The surface this nanobody covers on its target, a UPF0033 domain-containing protein from Alphaproteobacteria, is made of a short stretch of helix, the neighboring strands and the loops beside them. It mixes nonpolar side chains with charged ones, and it offers exposed backbone for hydrogen bonds.

Target sequence: MTARHRHFLDATGLVCPLPVLRARKVLQHMPEGAMLCITVTDDKAPRDFEDFCRDGGHKLESVTPVMDGIEIVILCGPKPPEEKEIAR

Starting nanobody: QVQLVESGGGSVQAGGSLRLSCAASGNISSLNAMGWFRQGPGKEREGVASILLKIDWTYYTDSVKGRFTISQDNAKNTIYLQMNSLKPEDTAMYFCAGMVNKGVPINSPSGYNYWGRGTQVTVSS

Computed backbone of the complex, before any changes:
């Protein structure tokens, strides 16, 4: 059985802007094409993640009602060129 | 356990507007999401717009963004689809659907348990 490259972030109990800030840190270290599964309880979070994904070049794949809140799945987009220039 | 009744379909010229309604009855407290799906002639059924009822978060398929708006009236247990700037390509049978499941994305038709009979929307050139 082959598992997809999935990363998980528990952001339950956190309020704006913390879920997005935590997700941004995790995504910085993820490869392009990997998925981040985030559980949130803040009702504003899905809209915040829509804006974050649009601005950051990620894709919001799904929003799912779950027992402990809402699960948001993000497909990690291409890395910005500045990471390569910093490393030179 | 949940009945869904669509209304508001009809014929309109391209560029026109229609508003669909879907009234839910029965065990409606069990619903987590509702949505609109459509099926055109010779085509597979596709998602149009969905709403996560508790938080009023909305999803739209790309082809309708900016033209269609899903909304809810909690007092009437009803969702609406305002369809503006209609195109002949929007011609389809439109279905209301309700989801009681958890663990399935609201943009996935496979998670929807209840379906209305549909209302026809026809957009002429």
């Amino acid at each position: 059985m082959t598992a997809r490259h999935r990363h998980f972030l528990d952001a339950t109990g956190l309020v704006c802007p913390l879920p997005v800030l935590r997700a941004r840190k995790v995504l910085q270290h993820m490869p392009e094409g990997a998925m981040l599964c985030i559980t949130v309880t803040d009702d504003k979070a899905p809209r915040d993640f829509e804006d974050f994904c649009r601005d950051g070049g990620h894709k919001l794949e799904s929003v799912t009602p779950v027992m402990d809140g809402i699960e948001i799945v993000i497909l990690c987009g291409p890395k910005p060129p500045e990471e390569k220039e910093i490393a030179r | 356990q949940v009945q869904l009744v669509e209304s508001g379909g009809g014929s309109v010229q391209a560029g026109g507007s229609l508003r669909l309604s879907c009234a839910a009855s029965g065990n409606i407290s069990s619903l987590n999401a509702m949505g609109w799906f459509r099926q055109g002639p010779g085509k597979e059924r596709e998602g149009v717009a969905s709403i996560l009822l508790k938080i009023d978060w909305t999803y739209y398929t790309d082809s309708v963004k900016g033209r269609f708006t899903i909304s809810q009236d909690n007092a009437k247990n009803t969702i609406y689809l305002q369809m503006n700037s209609l195109k002949p390509e929007d011609t389809a049978m439109y279905f209301c659907a309700g989801m009681v499941n958890k663990g399935v994305p609201i943009n996935s038709p496979s998670g929807y348990n209840y379906w209305g009979r549909g209302t026809q929307v026809t957009v002429s050139s």

Residues are numbered sequentially along each chain, without an antibody numbering scheme. Every structure and binding outcome here is computed, and nothing has been measured.

At the start, the binder's CDR2 loop reaches the target's helix: I55 lies against target D43, P46 and I70, and W57 against target P46, E50 and V63. CDR3 follows a target strand, where binder G103 and I106 form backbone hydrogen bonds with target P65 and V63, respectively. Each candidate mutates the binder and is compared with the baseline, the best design so far.

## Candidate 1: L52Y+G103Q

Once L52Y+G103Q is made, the binder is predicted to grip the target far more loosely than the baseline does. Binder L52 originally rests on target P65 and I70, while G103 bonds to the P65 backbone. The variant has no reliable docked position. Both mutations add bulk near the same proline, so crowding is plausible, but neither can be blamed individually.

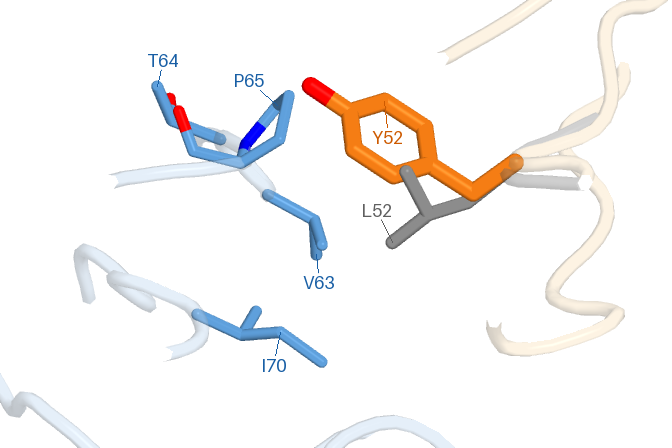
L52Y, overlaid on the earlier pose near target V63, T64, P65 and I70, with the old side chain gray, the new one orange and target residues blue. Throughout, dashed lines are the polar contacts of just the one model drawn; only those that persist from model to model count as bonds in the text.

## Candidate 2: I106F

With I106F present, the binder's modelled hold loosens sharply. The isoleucine sits against target P65 while its backbone pairs with target V63, and with phenylalanine no convincing complex forms. A broad, rigid ring may not fit where the two backbones run so close together.

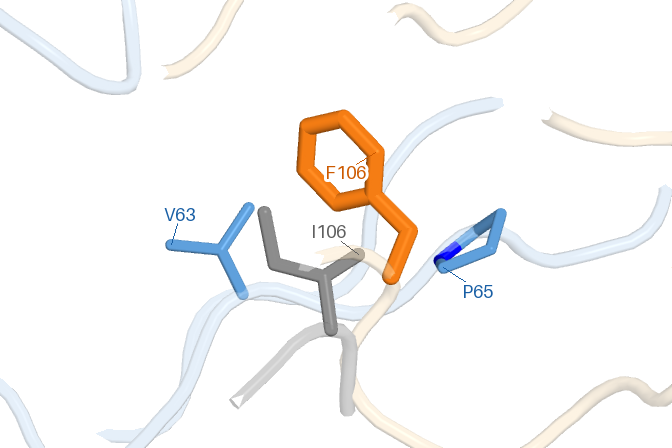
I106F beside target V63 and P65.

## Candidate 3: L52V+K102V

For the L52V+K102V variant, predicted affinity declines steeply. Binder L52 meets target P65 and I70, and K102 lies along target P65 and V66. The variant's placement is too uncertain to give new contacts. Valine is shorter than either residue, so lost reach at one or both sites could be responsible.

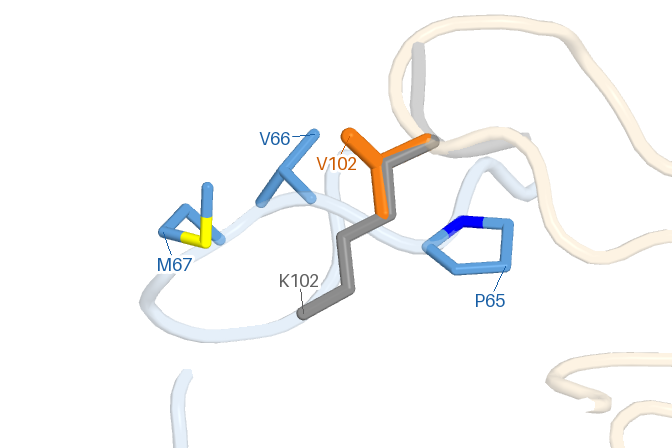
K102V beside target P65, V66 and M67.

## Candidate 4: W57I+G103F

It seems that W57I+G103F, placed in the baseline, is highly unfavorable to predicted binding. Binder W57 spans target P46, E50 and V63 and donates a hydrogen bond to E50. Isoleucine has neither that breadth nor a side-chain donor, but G103 also gains a large ring. With no dependable pose, the two effects cannot be separated.

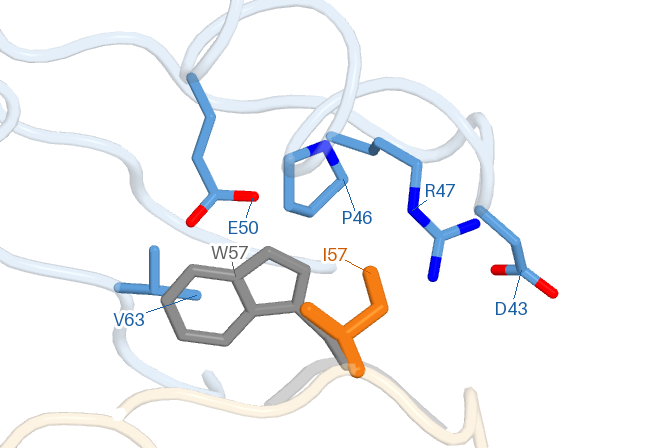
W57I, overlaid on the earlier pose near target D43, P46, R47, E50 and V63.

## Candidate 5: G103P+N107D

Here G103P+N107D is examined. Modelled binding is greatly diminished, and the binder finds no clear position. Proline restricts the backbone and lacks an amide hydrogen, which could disrupt the bond from G103 to target P65. Binder N107 only grazes target E61 and S62, though an aspartate there might be repelled by E61.

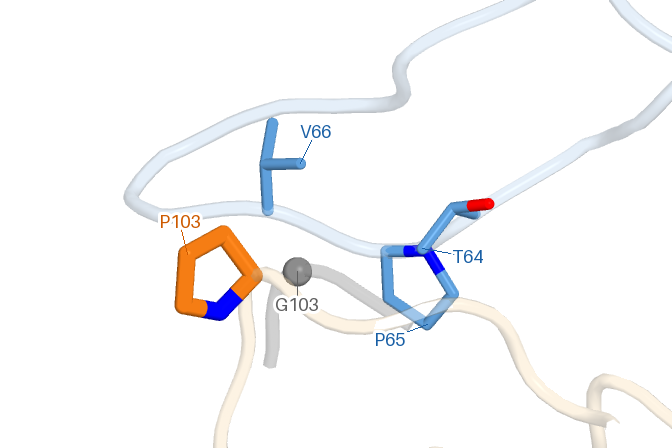
G103P beside target T64, P65 and V66.

## Candidate 6: G103D+I106Y

With G103D+I106Y, the binder is expected to grip much more loosely than the baseline does. These are the positions that pair with the backbone of target P65 and V63, and the variant yields no trustworthy pose. Tyrosine may repeat the trouble seen with phenylalanine at 106, leaving the aspartate's share unknown.

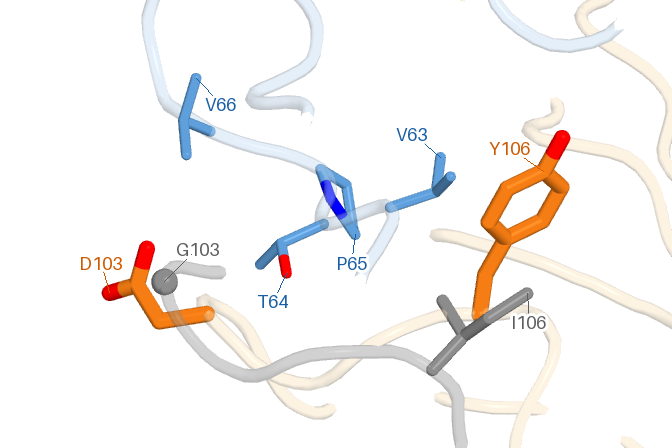
G103D and I106Y beside target V63, T64, P65 and V66.

## Candidate 7: D56E

Provided D56E is present, the predicted hold stays about the same. Binder D56 just brushes target R47, and the longer glutamate makes no lasting contact. Opposite charges in the same neighborhood do not guarantee a salt bridge. The starting design remains the baseline.

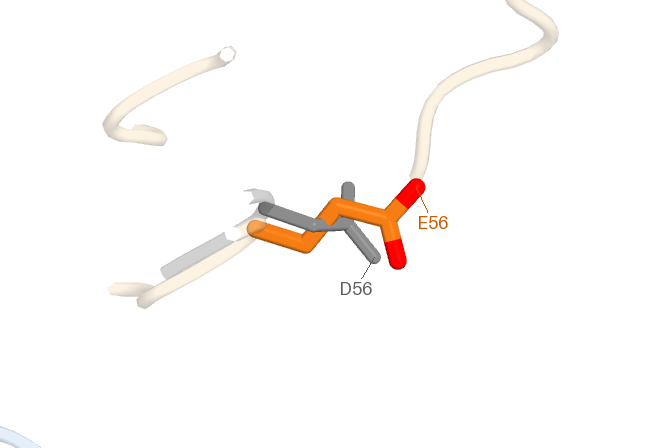
D56E, with no target residue close enough to be drawn.

## Candidate 8: T58A

For the T58A variant, computed affinity improves greatly. Threonine and alanine both make only glancing contact with target E50, so the direct contacts do not explain the gain. Elsewhere, binder W57 now leans on target R47, while N32 eases off target P65 and I55 off target I70. The smaller side chain may let CDR2 settle differently against the helix. T58A joins the baseline.

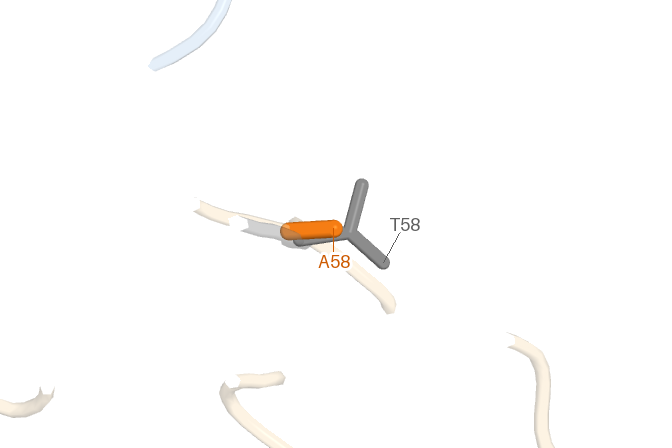
T58A, with no target residue near enough to show.

## Candidate 9: A58R+G103F

In the new baseline, A58R+G103F appears strongly unfavorable to modelled binding. Binder F103 keeps the backbone bond to target P65 and adds contact with target V66 and M67. However, R58 finds no stable partner, and W57 loses its contact with target R47. Undoing the arrangement that came with alanine may be the cost, though the pair leaves this unproven. Extra contacts at one site need not make a better design.

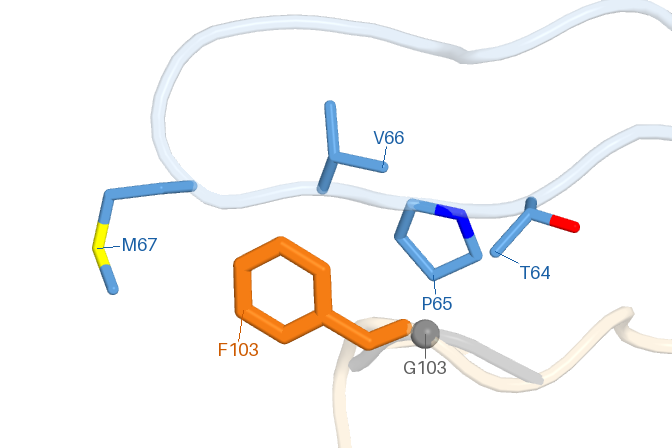
G103F beside target T64, P65, V66 and M67.

## Candidate 10: N101S

Next is N101S, which leaves predicted binding essentially unaffected. Both small polar residues merely skim target P65. Binder N32 regains its contact with that proline, to no clear benefit, and the mutation is not kept.

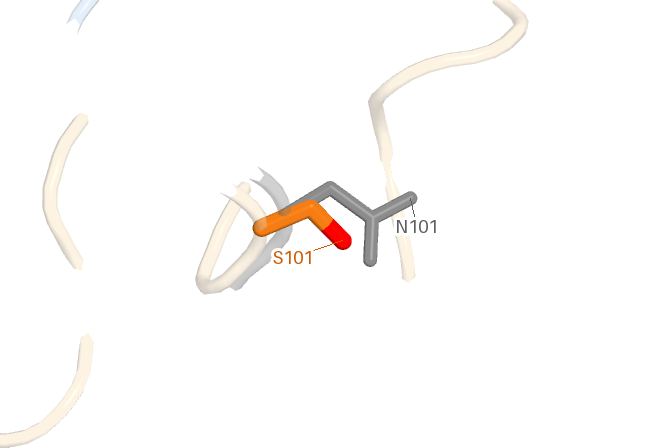
N101S, with no target residue within drawing range.

## Candidate 11: W57Q

Once W57Q is made, the modelled grip is far looser than the baseline's. The tryptophan covers target P46, R47 and V63 and hydrogen-bonds to target E50, whereas the glutamine variant has no well-defined pose. Glutamine can also donate a hydrogen bond, so the loss suggests that the broad nonpolar face matters more.

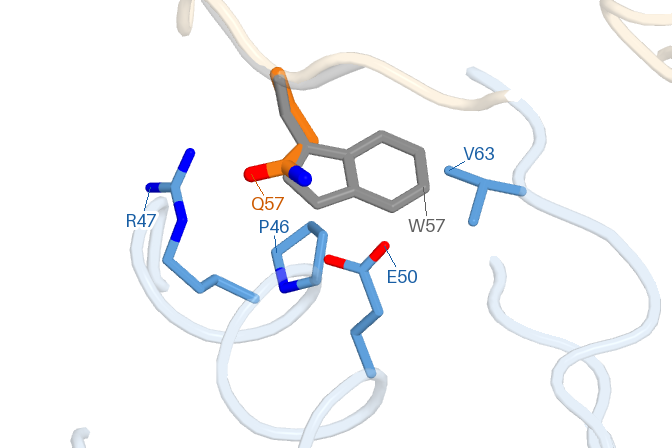
W57Q, overlaid on the earlier pose near target P46, R47, E50 and V63.

## Candidate 12: I106M

With I106M in place, the binder's expected hold is little changed. The backbone bond to target V63 survives, and side-chain packing shifts from target P65 to V63. Flexible, nonpolar methionine seems to adapt where a ring could not. The baseline keeps isoleucine.

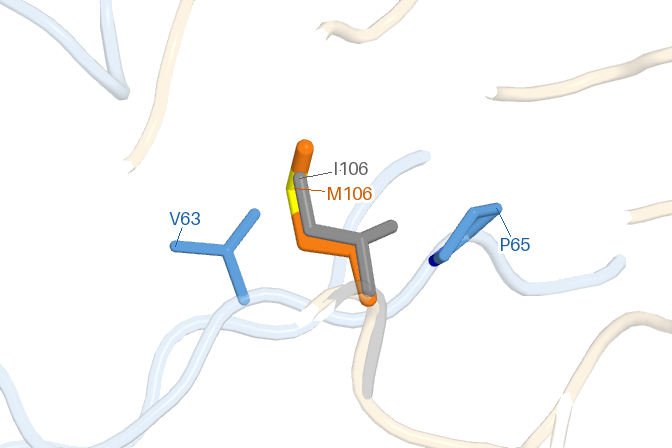
I106M beside target V63 and P65.

## Candidate 13: W57F

For the W57F variant, predicted affinity improves. Phenylalanine gives up the hydrogen bond to target E50 but lies against target P46, R47, E50 and V63. Binder Y59 also gains a hydrogen bond to the backbone of target L60 and rests on target E61. The smaller ring probably preserves the nonpolar cover while letting its neighbor approach the strand. W57F is carried forward with T58A.

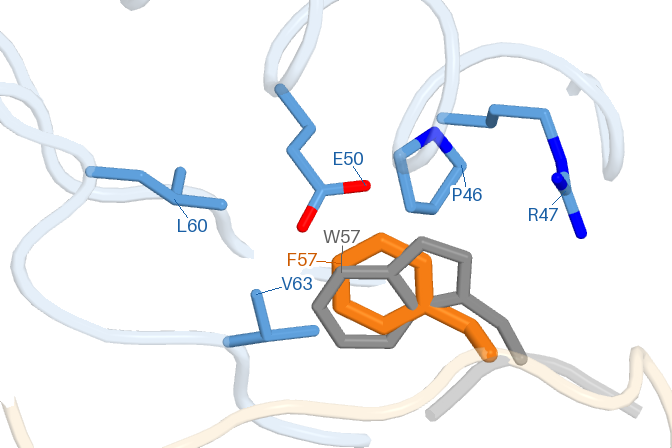
W57F among target P46, R47, E50, L60 and V63.

## Candidate 14: N32H+F57D

It seems that N32H+F57D is very unfavorable to computed binding. Binder N32 has only a faint contact with target P65, while F57 fills the patch between helix and strand. No credible pose remains. Swapping that ring for a negative charge near target E50 is the likelier cause, although histidine is not tested alone.

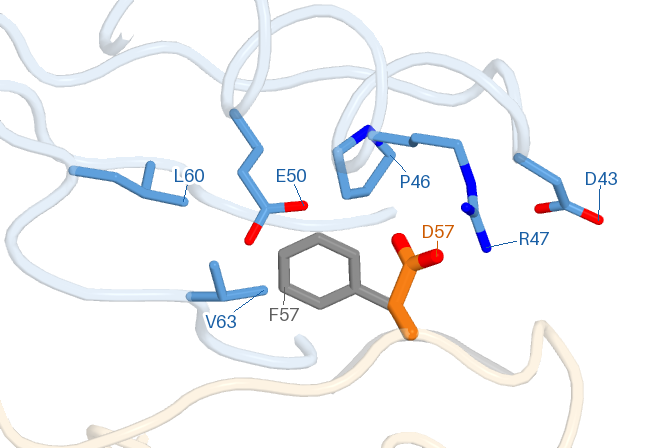
F57D, overlaid on the earlier pose near target D43, P46, R47, E50, L60 and V63.

## Candidate 15: N113D

Here N113D is examined, and modelled binding is about the same. Neither residue at this CDR3 position stays in contact with the target, so the added charge presumably has little to act on. The baseline is unchanged.

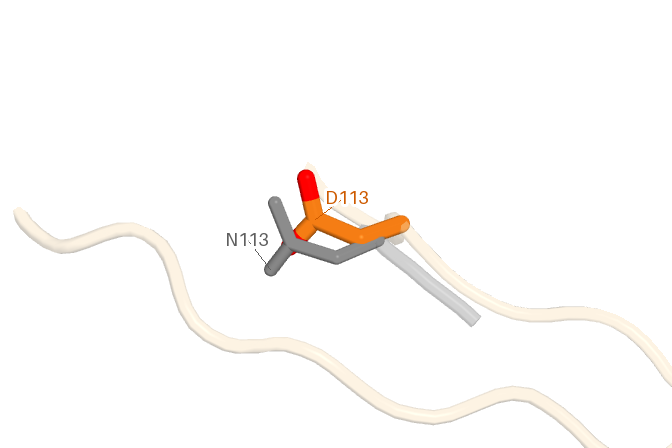
N113D, with no target residue close enough to appear.

## Candidate 16: N32L+N107S

Once N32L+N107S is made, the binder is predicted to grip more tightly than the baseline does. Leucine turns a marginal contact with target P65 into real packing, a natural match for proline's nonpolar ring. Serine drops the light contacts of binder N107 with target E61 and S62. The leucine offers the more visible explanation, but either mutation could contribute, and both enter the baseline.

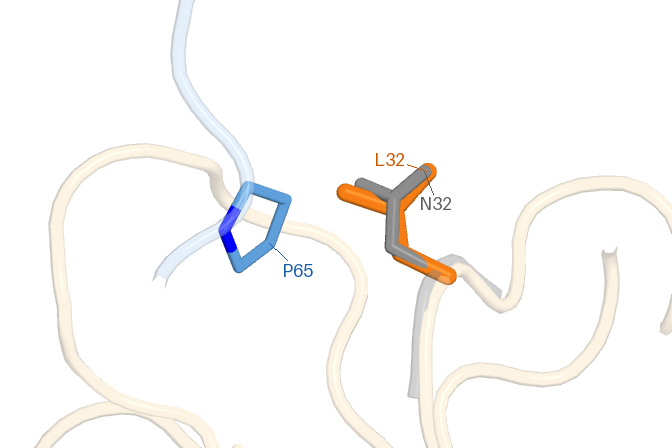
N32L beside target P65.

## Candidate 17: I106A

With I106A present, the predicted hold loosens drastically. Alanine keeps the backbone bond to target V63 but no longer reaches target P65, and binder L32 loses its contact with that proline too. The backbone bond is apparently not enough without a sizeable nonpolar side chain. Isoleucine stays.

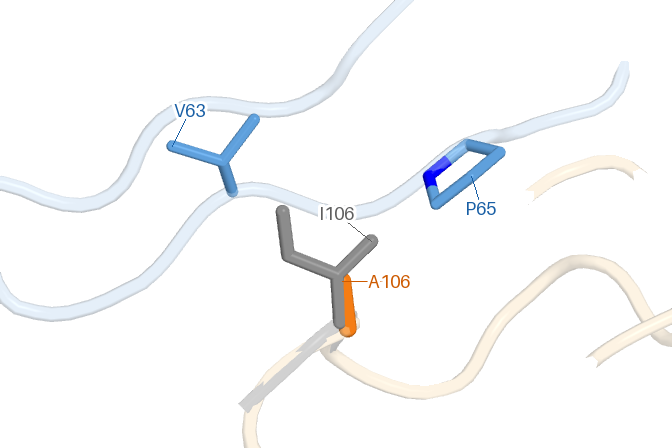
I106A beside target V63 and P65.

## What this target wants

The best design overall is candidate 16, carrying N32L+W57F+T58A+N107S. It has a confidently modelled interface and is predicted to bind far better than the start.

Final nanobody: QVQLVESGGGSVQAGGSLRLSCAASGNISSLLAMGWFRQGPGKEREGVASILLKIDFAYYTDSVKGRFTISQDNAKNTIYLQMNSLKPEDTAMYFCAGMVNKGVPISSPSGYNYWGRGTQVTVSS

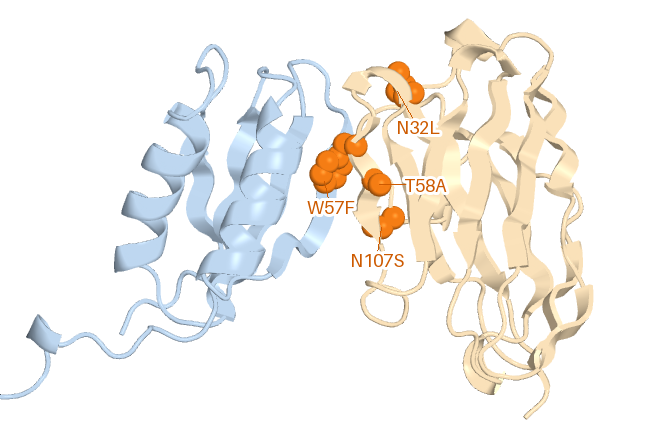
The final complex, with the target pale blue, the binder pale orange and side chains that differ from the start as orange spheres.

The predictions favor nonpolar cover around target P65, supplied by binder L32, L52, M99, I106 and, presumably through its hydrocarbon stem, K102. Binder G103 and I106 fasten this region with backbone hydrogen bonds. Position 106 suits isoleucine or methionine, while alanine seems too small and aromatic rings too bulky. Keeping L52 and G103 is the cautious choice, since every candidate that changes them fares much worse, though always alongside another mutation.

Against target P46, R47, E50 and V63, the predictions favor an aromatic ring at binder position 57, phenylalanine over tryptophan, with a small alanine next door at 58. Polar replacements for that ring are best avoided. At the edge, binder Y59 bonds to the backbone of target L60 and E61, and binder D62 forms a salt bridge with target K59, although neither is tested by mutation. Conservative polar swaps at binder positions 56, 101 and 113 make little difference, so the modelled interface seems to depend chiefly on well-sized nonpolar side chains around intact backbone pairing.